The target is a PARP-type domain-containing protein.

Target sequence: MTEKRLWIALVTFERRDEKQHMLPEWAHGACGWMVAVAQDEEAARGLLVRDVESQGFRVLAIEDEREVFGDDEIEEVDDHLAMNFRVIEPRKQTVWGTIHGYMGEGEA

Starting antibody Fv, with heavy (HC) and light (LC) chains each numbered sequentially: VH: QVQLQQPGADLVRPGVSVKLSCKASGYTSDFYLINWVKQRPGQGLEWIGMIRMSAGSTRLSQKFKDKATLTVDKSSSTAYMQLSSPTSEDSAVYYCARNDITDTYFPYWGQGTLVTVSA VL: DIVLTQSPASLTVSLGQRATISCRASKSVNTSRKKRLEWYQQKPGQPPKLLIYRASNLQSGIPARFSGSGSRTDFTLTINPVEADDVATYYCQQSRNSLYTFGGGTKLEIK

Co-folded model of the target and the binder:
């Protein structure tokens, strides 16, 4: 069985597919905190990229990545993420927090 | 039902490392943590650190970083704490305690192991 | 580390009276909407026993005469009415950033 550690990271991503439903039409991209369940930092990054890209996005950055031990540390960055983490399904290895959309450069 | 089993006592000679055990049973989570707490006779409680049983990753209080080493045997659900270079200051009761995956308080405690470092 | 200061170090009350124990934190122990402050009871020769979690939530099996209140840096454990079984030492604990500290303890005695 794979070792299970909890990781958080701030992920910045942009729209790649026009037909995705997580962002409103005005948003070119977004950022937000995520949780990954993985054995090490490299595995955590891979899970985050895979999940984000499966939703029709392109990952631009993963920042402030670190291992956390309890939900108190998750709440420090995003209370919504901590709430979503408490209901994680057995097969899911990533959890999304609040998504903060932004418009592309040169758009109004 | 969650239980944490600790030996009742351990007599330790100065300079000889001691390894305390805490066997967990009755758990249902992959992410629970075993915490270690020191209490000298007539004194208060001091948190030493914790270990994630599923992965062996640890976090220690600054005071104990050079004194305590935490490990886990996942196959037996047993957490260990090793005290390096014991002195009389290490004579205490050592408790293990468990917090649940989404909470940071300790509803479950072992009975404690009394460590006595002979003079 | 967040330092927890309990007061008084000891107190003596009559049976049936109210006991009030204070815990002050050197920094806020609130995380988002949770108050990460716990209260434990410890009798000689026994491990600590959880009474109150997240400042004000009564642990299962604990009598309703125990209550907790407070926020950020100032917290109170109230025992009302005090019974003979309450003779013990009481500790507060905080867990912000998954780094735990305990208060120095308050001994409760009955005259």
């Amino acid at each position: 069985m794979t070792e299970k550690r909890l990781w958080i990271a701030l992920v910045t991503f942009e729209r790649r597919d026009e037909k995705q439903h997580m962002l409103p039409e005005w948003a070119h991209g977004a950022c937000g905190w995520m949780v990954a369940v993985a054995q090490d930092e490299e595995a955590a990054r891979g899970l985050l990229v895979r999940d984000v890209e499966s939703q029709g996005f392109r990952v631009l950055a993963i920042e402030d990545e670190r291992e956390v031990f309890g939900d108190d540390e998750i709440e420090e960055v995003d209370d919504h993420l901590a709430m979503n983490f408490r209901v994680i399904e057995p097969r899911k290895q990533t959890v999304w927090g609040t998504i903060h959309g932004y418009m592309g450069e040169g758009e109004a | 039902q969650v239980q944490l089993q600790q030996p009742g006592a351990d007599l330790v000679r100065p300079g000889v490392s001691v390894k305390l055990s805490c066997k967990a049973s009755g758990y249902t989570s992959d992410f629970y943590l075993i915490n270690w707490v020191k209490q000298r006779p007539g004194q208060g409680l001091e948190w030493i650190g914790m270990i994630r049983m599923s992965a062996g990753s640890t976090r220690l209080s600054q005071k104990f970083k050079d004194k305590a080493t935490l490990t886990v045997d996942k196959s037996s659900s047993t957490a260990y704490m090793q005290l390096s270079s014991p002195t009389s200051e290490d004579s205490a009761v050592y408790y293990c305690a468990r917090n649940d995956i989404t909470d940071t308080y300790f509803p479950y405690w072992g009975q404690g192991t009394l460590v006595t470092v002979s003079a | 580390d967040i330092v927890l200061t309990q007061s008084p170090a000891s107190l003596t009350v009559s049976l049936g009276q109210r006991a009030t124990i204070s815990c002050r934190a050197s920094k806020s122990v609130n995380t988002s909407r949770k108050k990460r402050l716990e209260w434990y009871q410890q009798k000689p020769g026994q491990p600590p026993k959880l009474l109150i979690y997240r400042a004000s939530n009564l642990q299962s099996g604990i009598p309703a005469r125990f209550s907790g209140s407070g926020s950020r840096t100032d917290f109170t454990l109230t025992i009302n009415p005090v019974e003979a079984d309450d003779v013990a030492t009481y500790y507060c604990q905080q867990s912000r950033n998954s780094l735990y500290t305990f208060g120095g303890g308050t001994k409760l005695e009955i005259k």

Every structure and binding outcome here comes from computation rather than experiment.

Step 1 tries HC S54W/R59H/T104Y with LC K34Y. HC S54 hydrogen-bonds to the backbone of target K4, HC R59 touches target F69 and pairs with E73, HC T104 rests on target D72, and LC K34 forms salt bridges with target D71 and E75. In this mutant, predicted binding is greatly diminished, so the start remains the working design. No reliable pose emerges. Removing positive charges from an acidic surface may contribute, as may the added bulk.

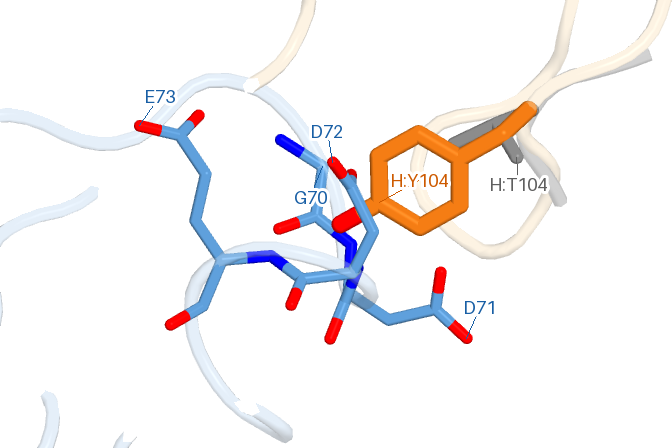
HC T104Y overlaid on the earlier pose near target D71 and D72, with the old side chain gray, the new one orange and target residues blue. Throughout, dashed lines are the polar contacts of just the one model drawn; the text follows the consensus of the predictions, so the two can differ.

Step 2 combines HC I101L/T102Y with LC S32T/N97L. The original residues contact target F85, R86, D79 and D72, respectively. The set is predicted to enhance affinity and becomes the working design. HC L101 nestles among target L6, G70 and F85 and makes a backbone hydrogen bond with D71. HC Y102 covers target D71, F85 and R86 and hydrogen-bonds to E89. LC T32 bonds to target E75 and E76, while LC L97 lies along target D72, E73 and E76. Broader packing probably helps, though no single change can be credited.

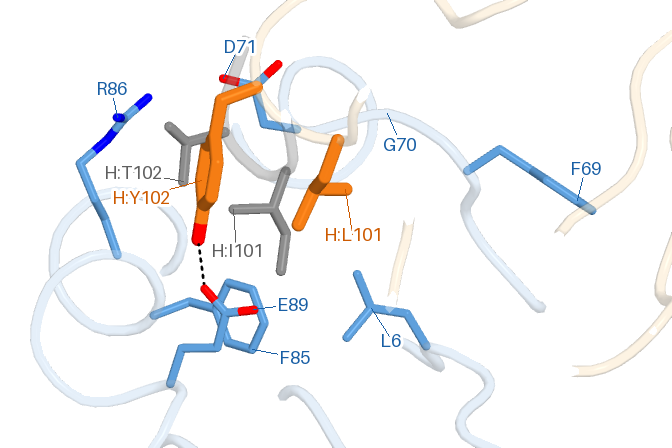
HC I101L/T102Y among target L6, G70, D71, F85, R86 and E89.

Step 3 makes HC S57Y, replacing a serine that touches target R5 and hydrogen-bonds to E67. The variant is expected to be far less able to bind and is dropped. It cannot be placed on the target with confidence; plausibly, the ring is too large for the serine's space.

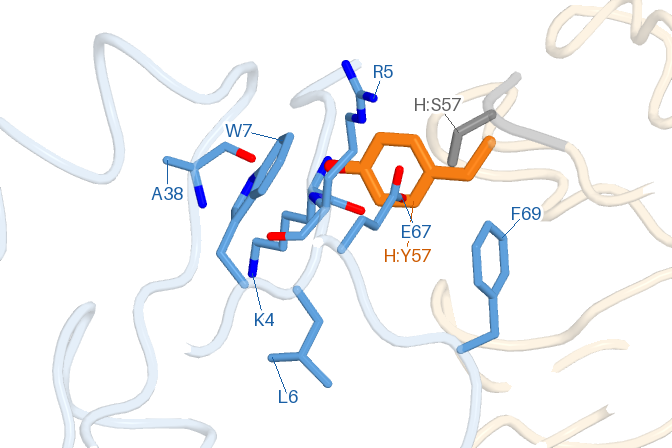
HC S57Y overlaid on the earlier pose near target R5, E67 and F69.

Step 4 tests LC R33L, where the arginine forms a salt bridge with target D79. With this change, modelled binding appears diminished, and the arginine stays. Leucine still touches target D79 and reaches E75, but it cannot pair with either charge, and neighboring LC K34 loses its bridge to target E75. Packing seems a poor substitute for charge here.

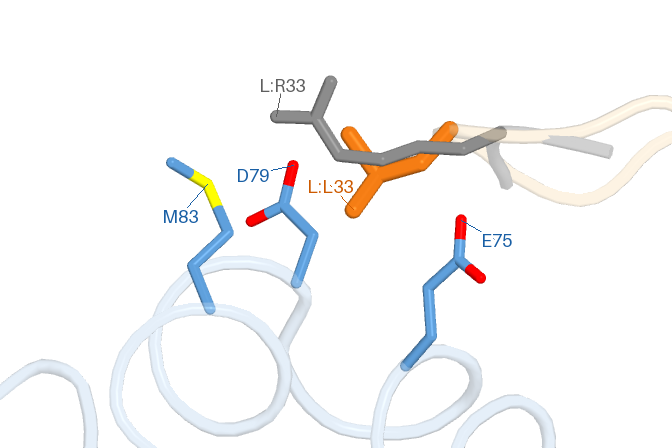
LC R33L beside target E75, D79 and M83.

Step 5 joins HC S54H to LC K34Y/S95Y/L97R. Both serines only graze the target in the working design, LC K34 pairs with target D71 and E75, and LC L97 lies along target D72, E73 and E76. Predicted binding deteriorates sharply, and the set is discarded. LC Y95 gains a hydrogen bond to target D72 and LC R97 a bridge to target E76, but LC Y34 makes little contact and HC R59 loses its bridge to target E73. The lost charge pairs and leucine packing may outweigh the gains.

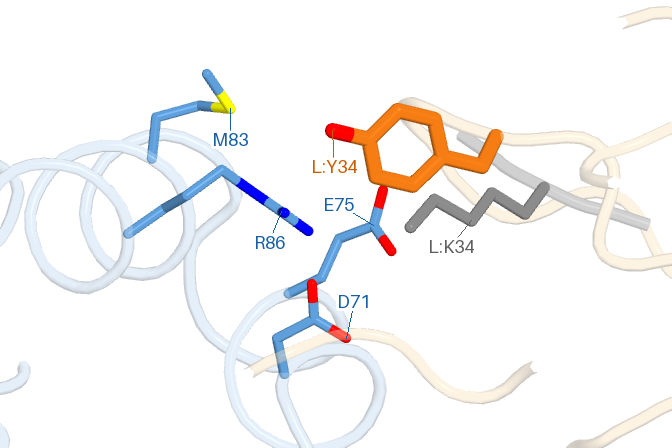
LC K34Y near target D71, E75 and R86.

Step 6 makes HC S54N, at a position that skims target T2, E3 and K4. Computed association is favored over the working design, so the change is carried forward. The asparagine also makes only glancing contact, and LC K34 loses its bridge to target E75. The contacts do not explain this gain.

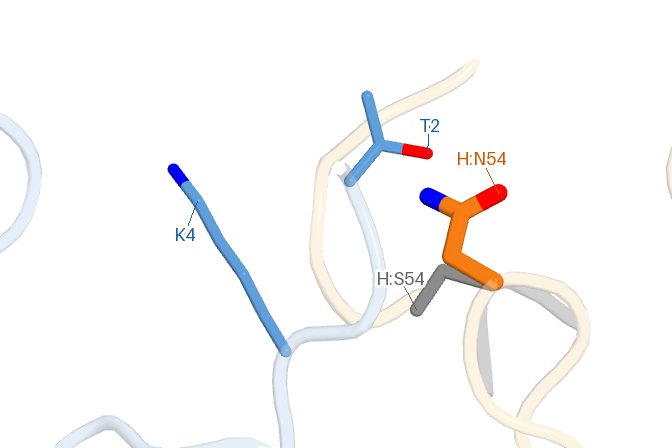
HC S54N near target T2 and K4.

Step 7 tries LC T31D/R33S/R96L/S98F. LC T31 touches target D72, the arginines pair with target D79 and E76, and LC S98 bonds to the backbone of target G70. The mutant's predicted binding is much diminished, and it is set aside. There is no dependable pose to inspect, but removing two positive charges and adding a negative one probably suits this acidic stretch poorly.

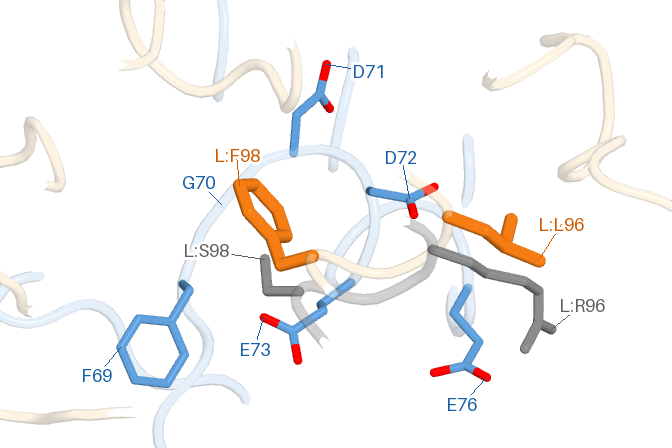
LC S98F and R96L with target F69, D72, E73 and E76.

Step 8 combines HC R52Y/T104R with LC R96K/L97M. HC R52 touches target R5 and F69, pairs with E67 and bonds to the V68 backbone, while HC T104 makes little contact. LC R96 pairs with target E76, which LC L97 also touches. The set is predicted to reduce affinity greatly and is not kept. HC R104 gains bridges to target D71 and D72, but HC Y52 lacks the bridge to target E67 and LC K96 hardly reaches the surface. Where a charge sits may matter as much as having it.

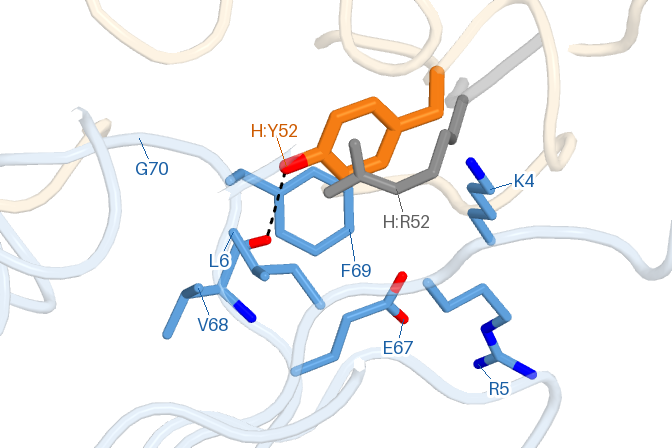
HC R52Y among target R5, E67, V68 and F69.

Step 9 introduces HC D30E with LC T31S/S95N/S98A. HC D30 pairs with target K4, LC T31 touches target D72, LC S95 grazes that same residue, and LC S98 bonds to the backbone of target G70. This variant is expected to be better able to bind and becomes the working design. HC E30 keeps the salt bridge, and LC N95 remains peripheral. LC S31 adds a hydrogen bond to target E75, LC A98 settles against target F69, and LC R96 gains a bridge to target D72. These small adjustments may improve the fit, but their effects cannot be separated.

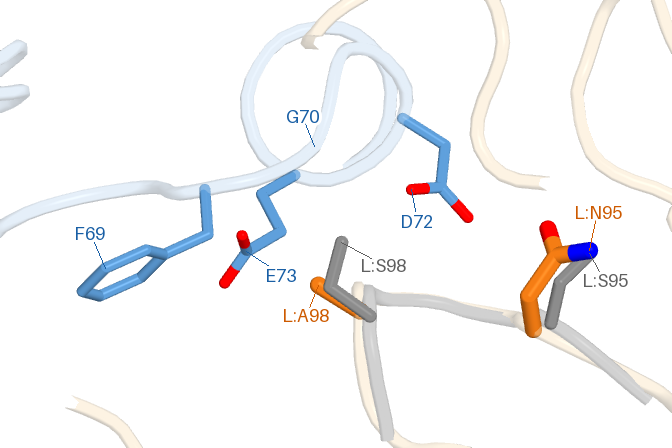
LC S98A and S95N near target F69, G70 and D72.

Step 10 tests HC R52M alone, replacing the arginine that engages target R5, E67, V68 and F69. With methionine present, modelled binding appears diminished, so the arginine stays. Only the contact with target F69 survives at this position. Methionine is long and flexible but lacks arginine's charge and side-chain hydrogen-bond donors, suggesting that the polar contacts matter.

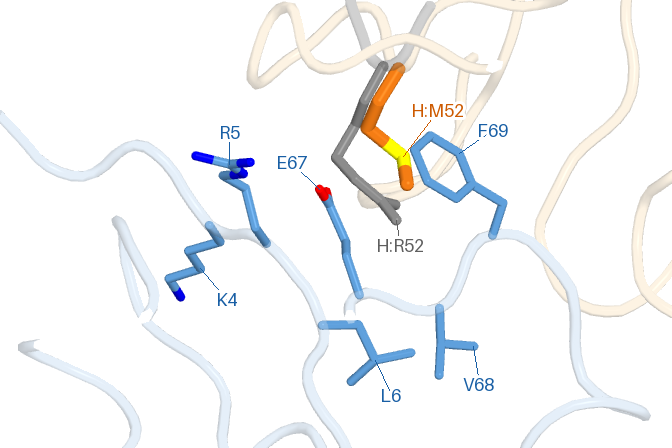
HC R52M beside target R5, E67, V68 and F69.

Step 11 makes HC T58S, where the threonine only brushes target F69. Predicted binding persists essentially unchanged, and the working design keeps threonine. Serine is equally peripheral, which may explain why the missing methyl group matters little, although LC S31 and LC R36 lose their bonds to target E75.

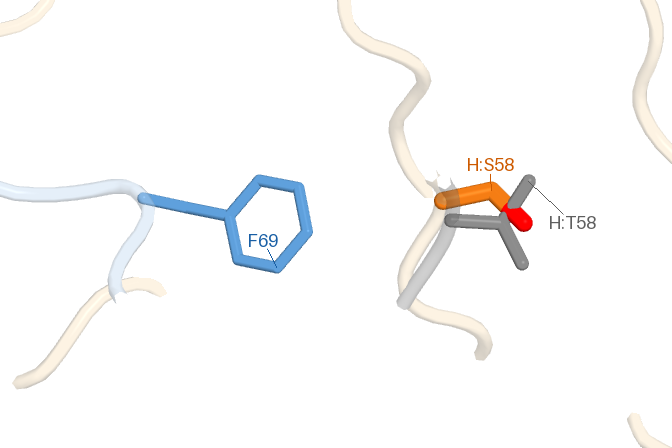
HC T58S near target F69.

Step 12 tries HC S57A, removing the hydroxyl that bonds to target E67 beside R5. Computed association is disfavored relative to the working design, and serine is retained. Alanine touches target R5 and F69, but the hydrogen bond is gone, as is the bridge from HC R52 to target E67. Together with the tyrosine result, this suggests a need for a side chain both small and polar.

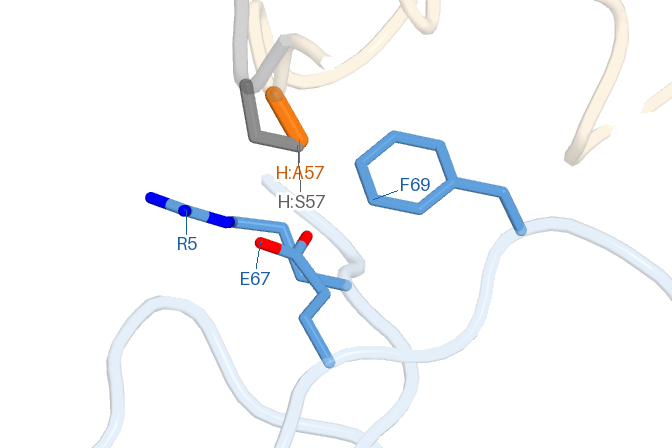
HC S57A beside target R5, E67 and F69.

Step 13 joins HC L33I/R59M/T104I to LC S31T. HC L33 and HC R59 both touch target F69, the arginine also engaging target E67 and E73. HC T104 is peripheral, and LC S31 contacts target D72 and E75. Predicted binding is greatly diminished in this mutant, which is discarded. The antibody adopts a different pose, with HC I33 on target M83 and V87, HC M59 on target R86, and HC I104 on target D79, H80 and M83. Disturbing the group around target F69 may have loosened the original arrangement.

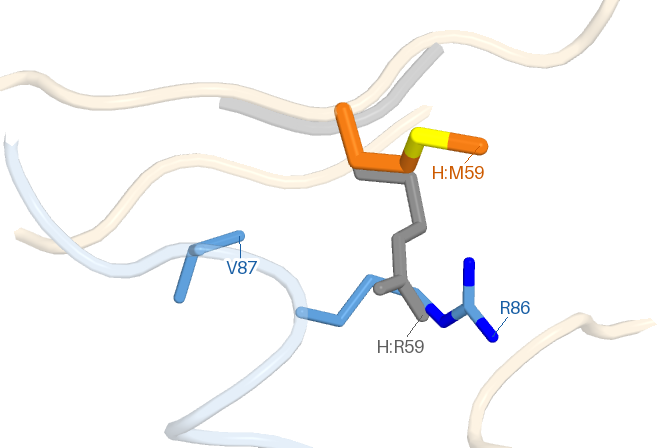
HC R59M near target R86 and V87, with the old binder overlaid on the new pose.

Step 14 combines HC L101E with LC T32R/L97Y/A98N. HC L101 sits among target L6, G70, D71 and F85. LC T32 bonds to target E75, LC L97 lies along target D72, E73 and E76, and LC A98 touches target F69. The set is predicted to reduce affinity severely and is dropped. LC R32 gains a bridge to target D79 and LC N98 adds hydrogen bonds, but HC E101 holds no stable contact. Placing a carboxylate in a largely hydrophobic site beside target D71 is one likely cost.

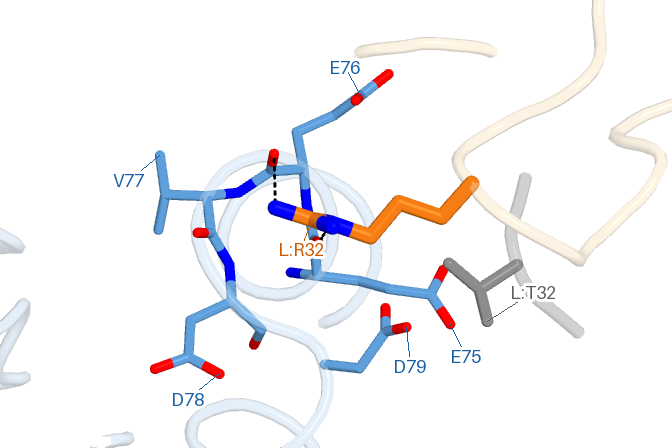
LC T32R beside target E75, E76, V77 and D79.

Step 15 tests HC F31P/A55F/R59N/Y102F. HC F31 rests on target K4 and L6, HC A55 on target R5, and HC Y102 on target D71, F85 and R86, while HC R59 engages target E67, F69 and E73. The variant is expected to be much less able to bind and is not adopted. With no trustworthy pose, the cause is uncertain: proline may distort its loop, the ring at HC 55 may crowd target R5, and asparagine cannot form the arginine's salt bridge.

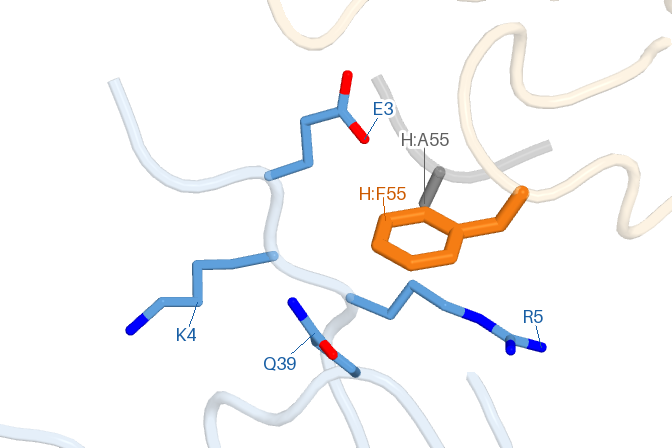
HC A55F with target E3, K4, R5 and Q39.

Step 16 tries HC E30D/F31R/L33V/N54E. HC E30 pairs with target K4, HC F31 touches target K4 and L6, HC L33 meets target F69, and HC N54 is peripheral. With these changes, modelled binding appears greatly diminished, and the working design stands. HC E54 reaches target K4, but HC D30 and HC R31 make no lasting contact, HC V33 scarcely meets target F69, and HC R52 loses its bonds to target E67 and V68. Aspartate at HC 30 paired with target K4 in earlier designs, so the lost hydrophobic packing is a likelier cause than that reversal.

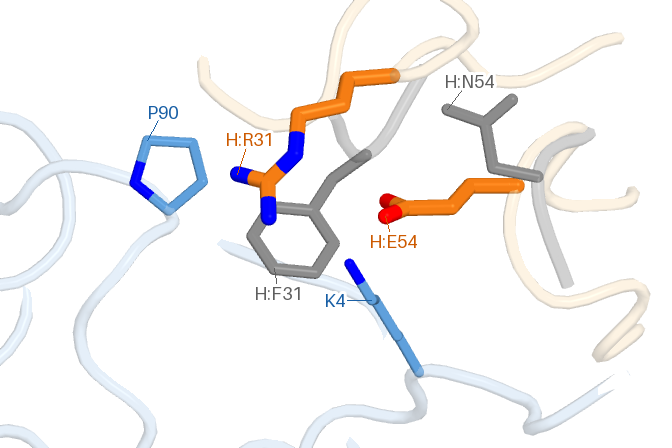
HC F31R/N54E with target K4 and P90, the old binder overlaid on the new pose.

The best design is the one reached in step 9, carrying HC D30E/S54N/I101L/T102Y and LC T31S/S32T/S95N/N97L/S98A. It is predicted to bind far better than the start, with a confidently modelled interface.

Final sequence: VH: QVQLQQPGADLVRPGVSVKLSCKASGYTSEFYLINWVKQRPGQGLEWIGMIRMNAGSTRLSQKFKDKATLTVDKSSSTAYMQLSSPTSEDSAVYYCARNDLYDTYFPYWGQGTLVTVSA VL: DIVLTQSPASLTVSLGQRATISCRASKSVNSTRKKRLEWYQQKPGQPPKLLIYRASNLQSGIPARFSGSGSRTDFTLTINPVEADDVATYYCQQNRLALYTFGGGTKLEIK

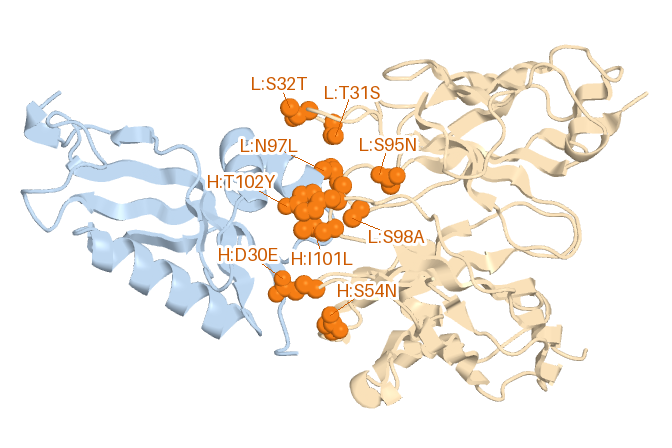
The final complex, with the target pale blue, the binder pale orange and side chains that differ from the start as orange spheres.

The predictions favor a binder that meets this target's acidic surface with well-placed positive charges: HC R52 at target E67, HC R59 at target E73, and LC R33, K34, R36 and R96 along the target's acidic residues from D71 to D79. Single changes support HC R52 and LC R33 most directly. Target K4 takes the opposite charge, supplied by HC E30.

They also favor close packing: HC L33, HC M50 and LC A98 around target F69, HC F31 and HC L101 at target L6, HC Y102 over target F85 and R86, and LC L97 along the target's acidic helix, though the evidence here comes from contacts and grouped changes. HC 57 does best small and polar, and HC 54 prefers asparagine to serine for reasons the contacts leave open. The predictions argue against trading paired arginines for hydrophobic residues and against bulk at HC 57. More tentatively, they argue against charges at HC 31 or HC 101, even when new contacts appear elsewhere.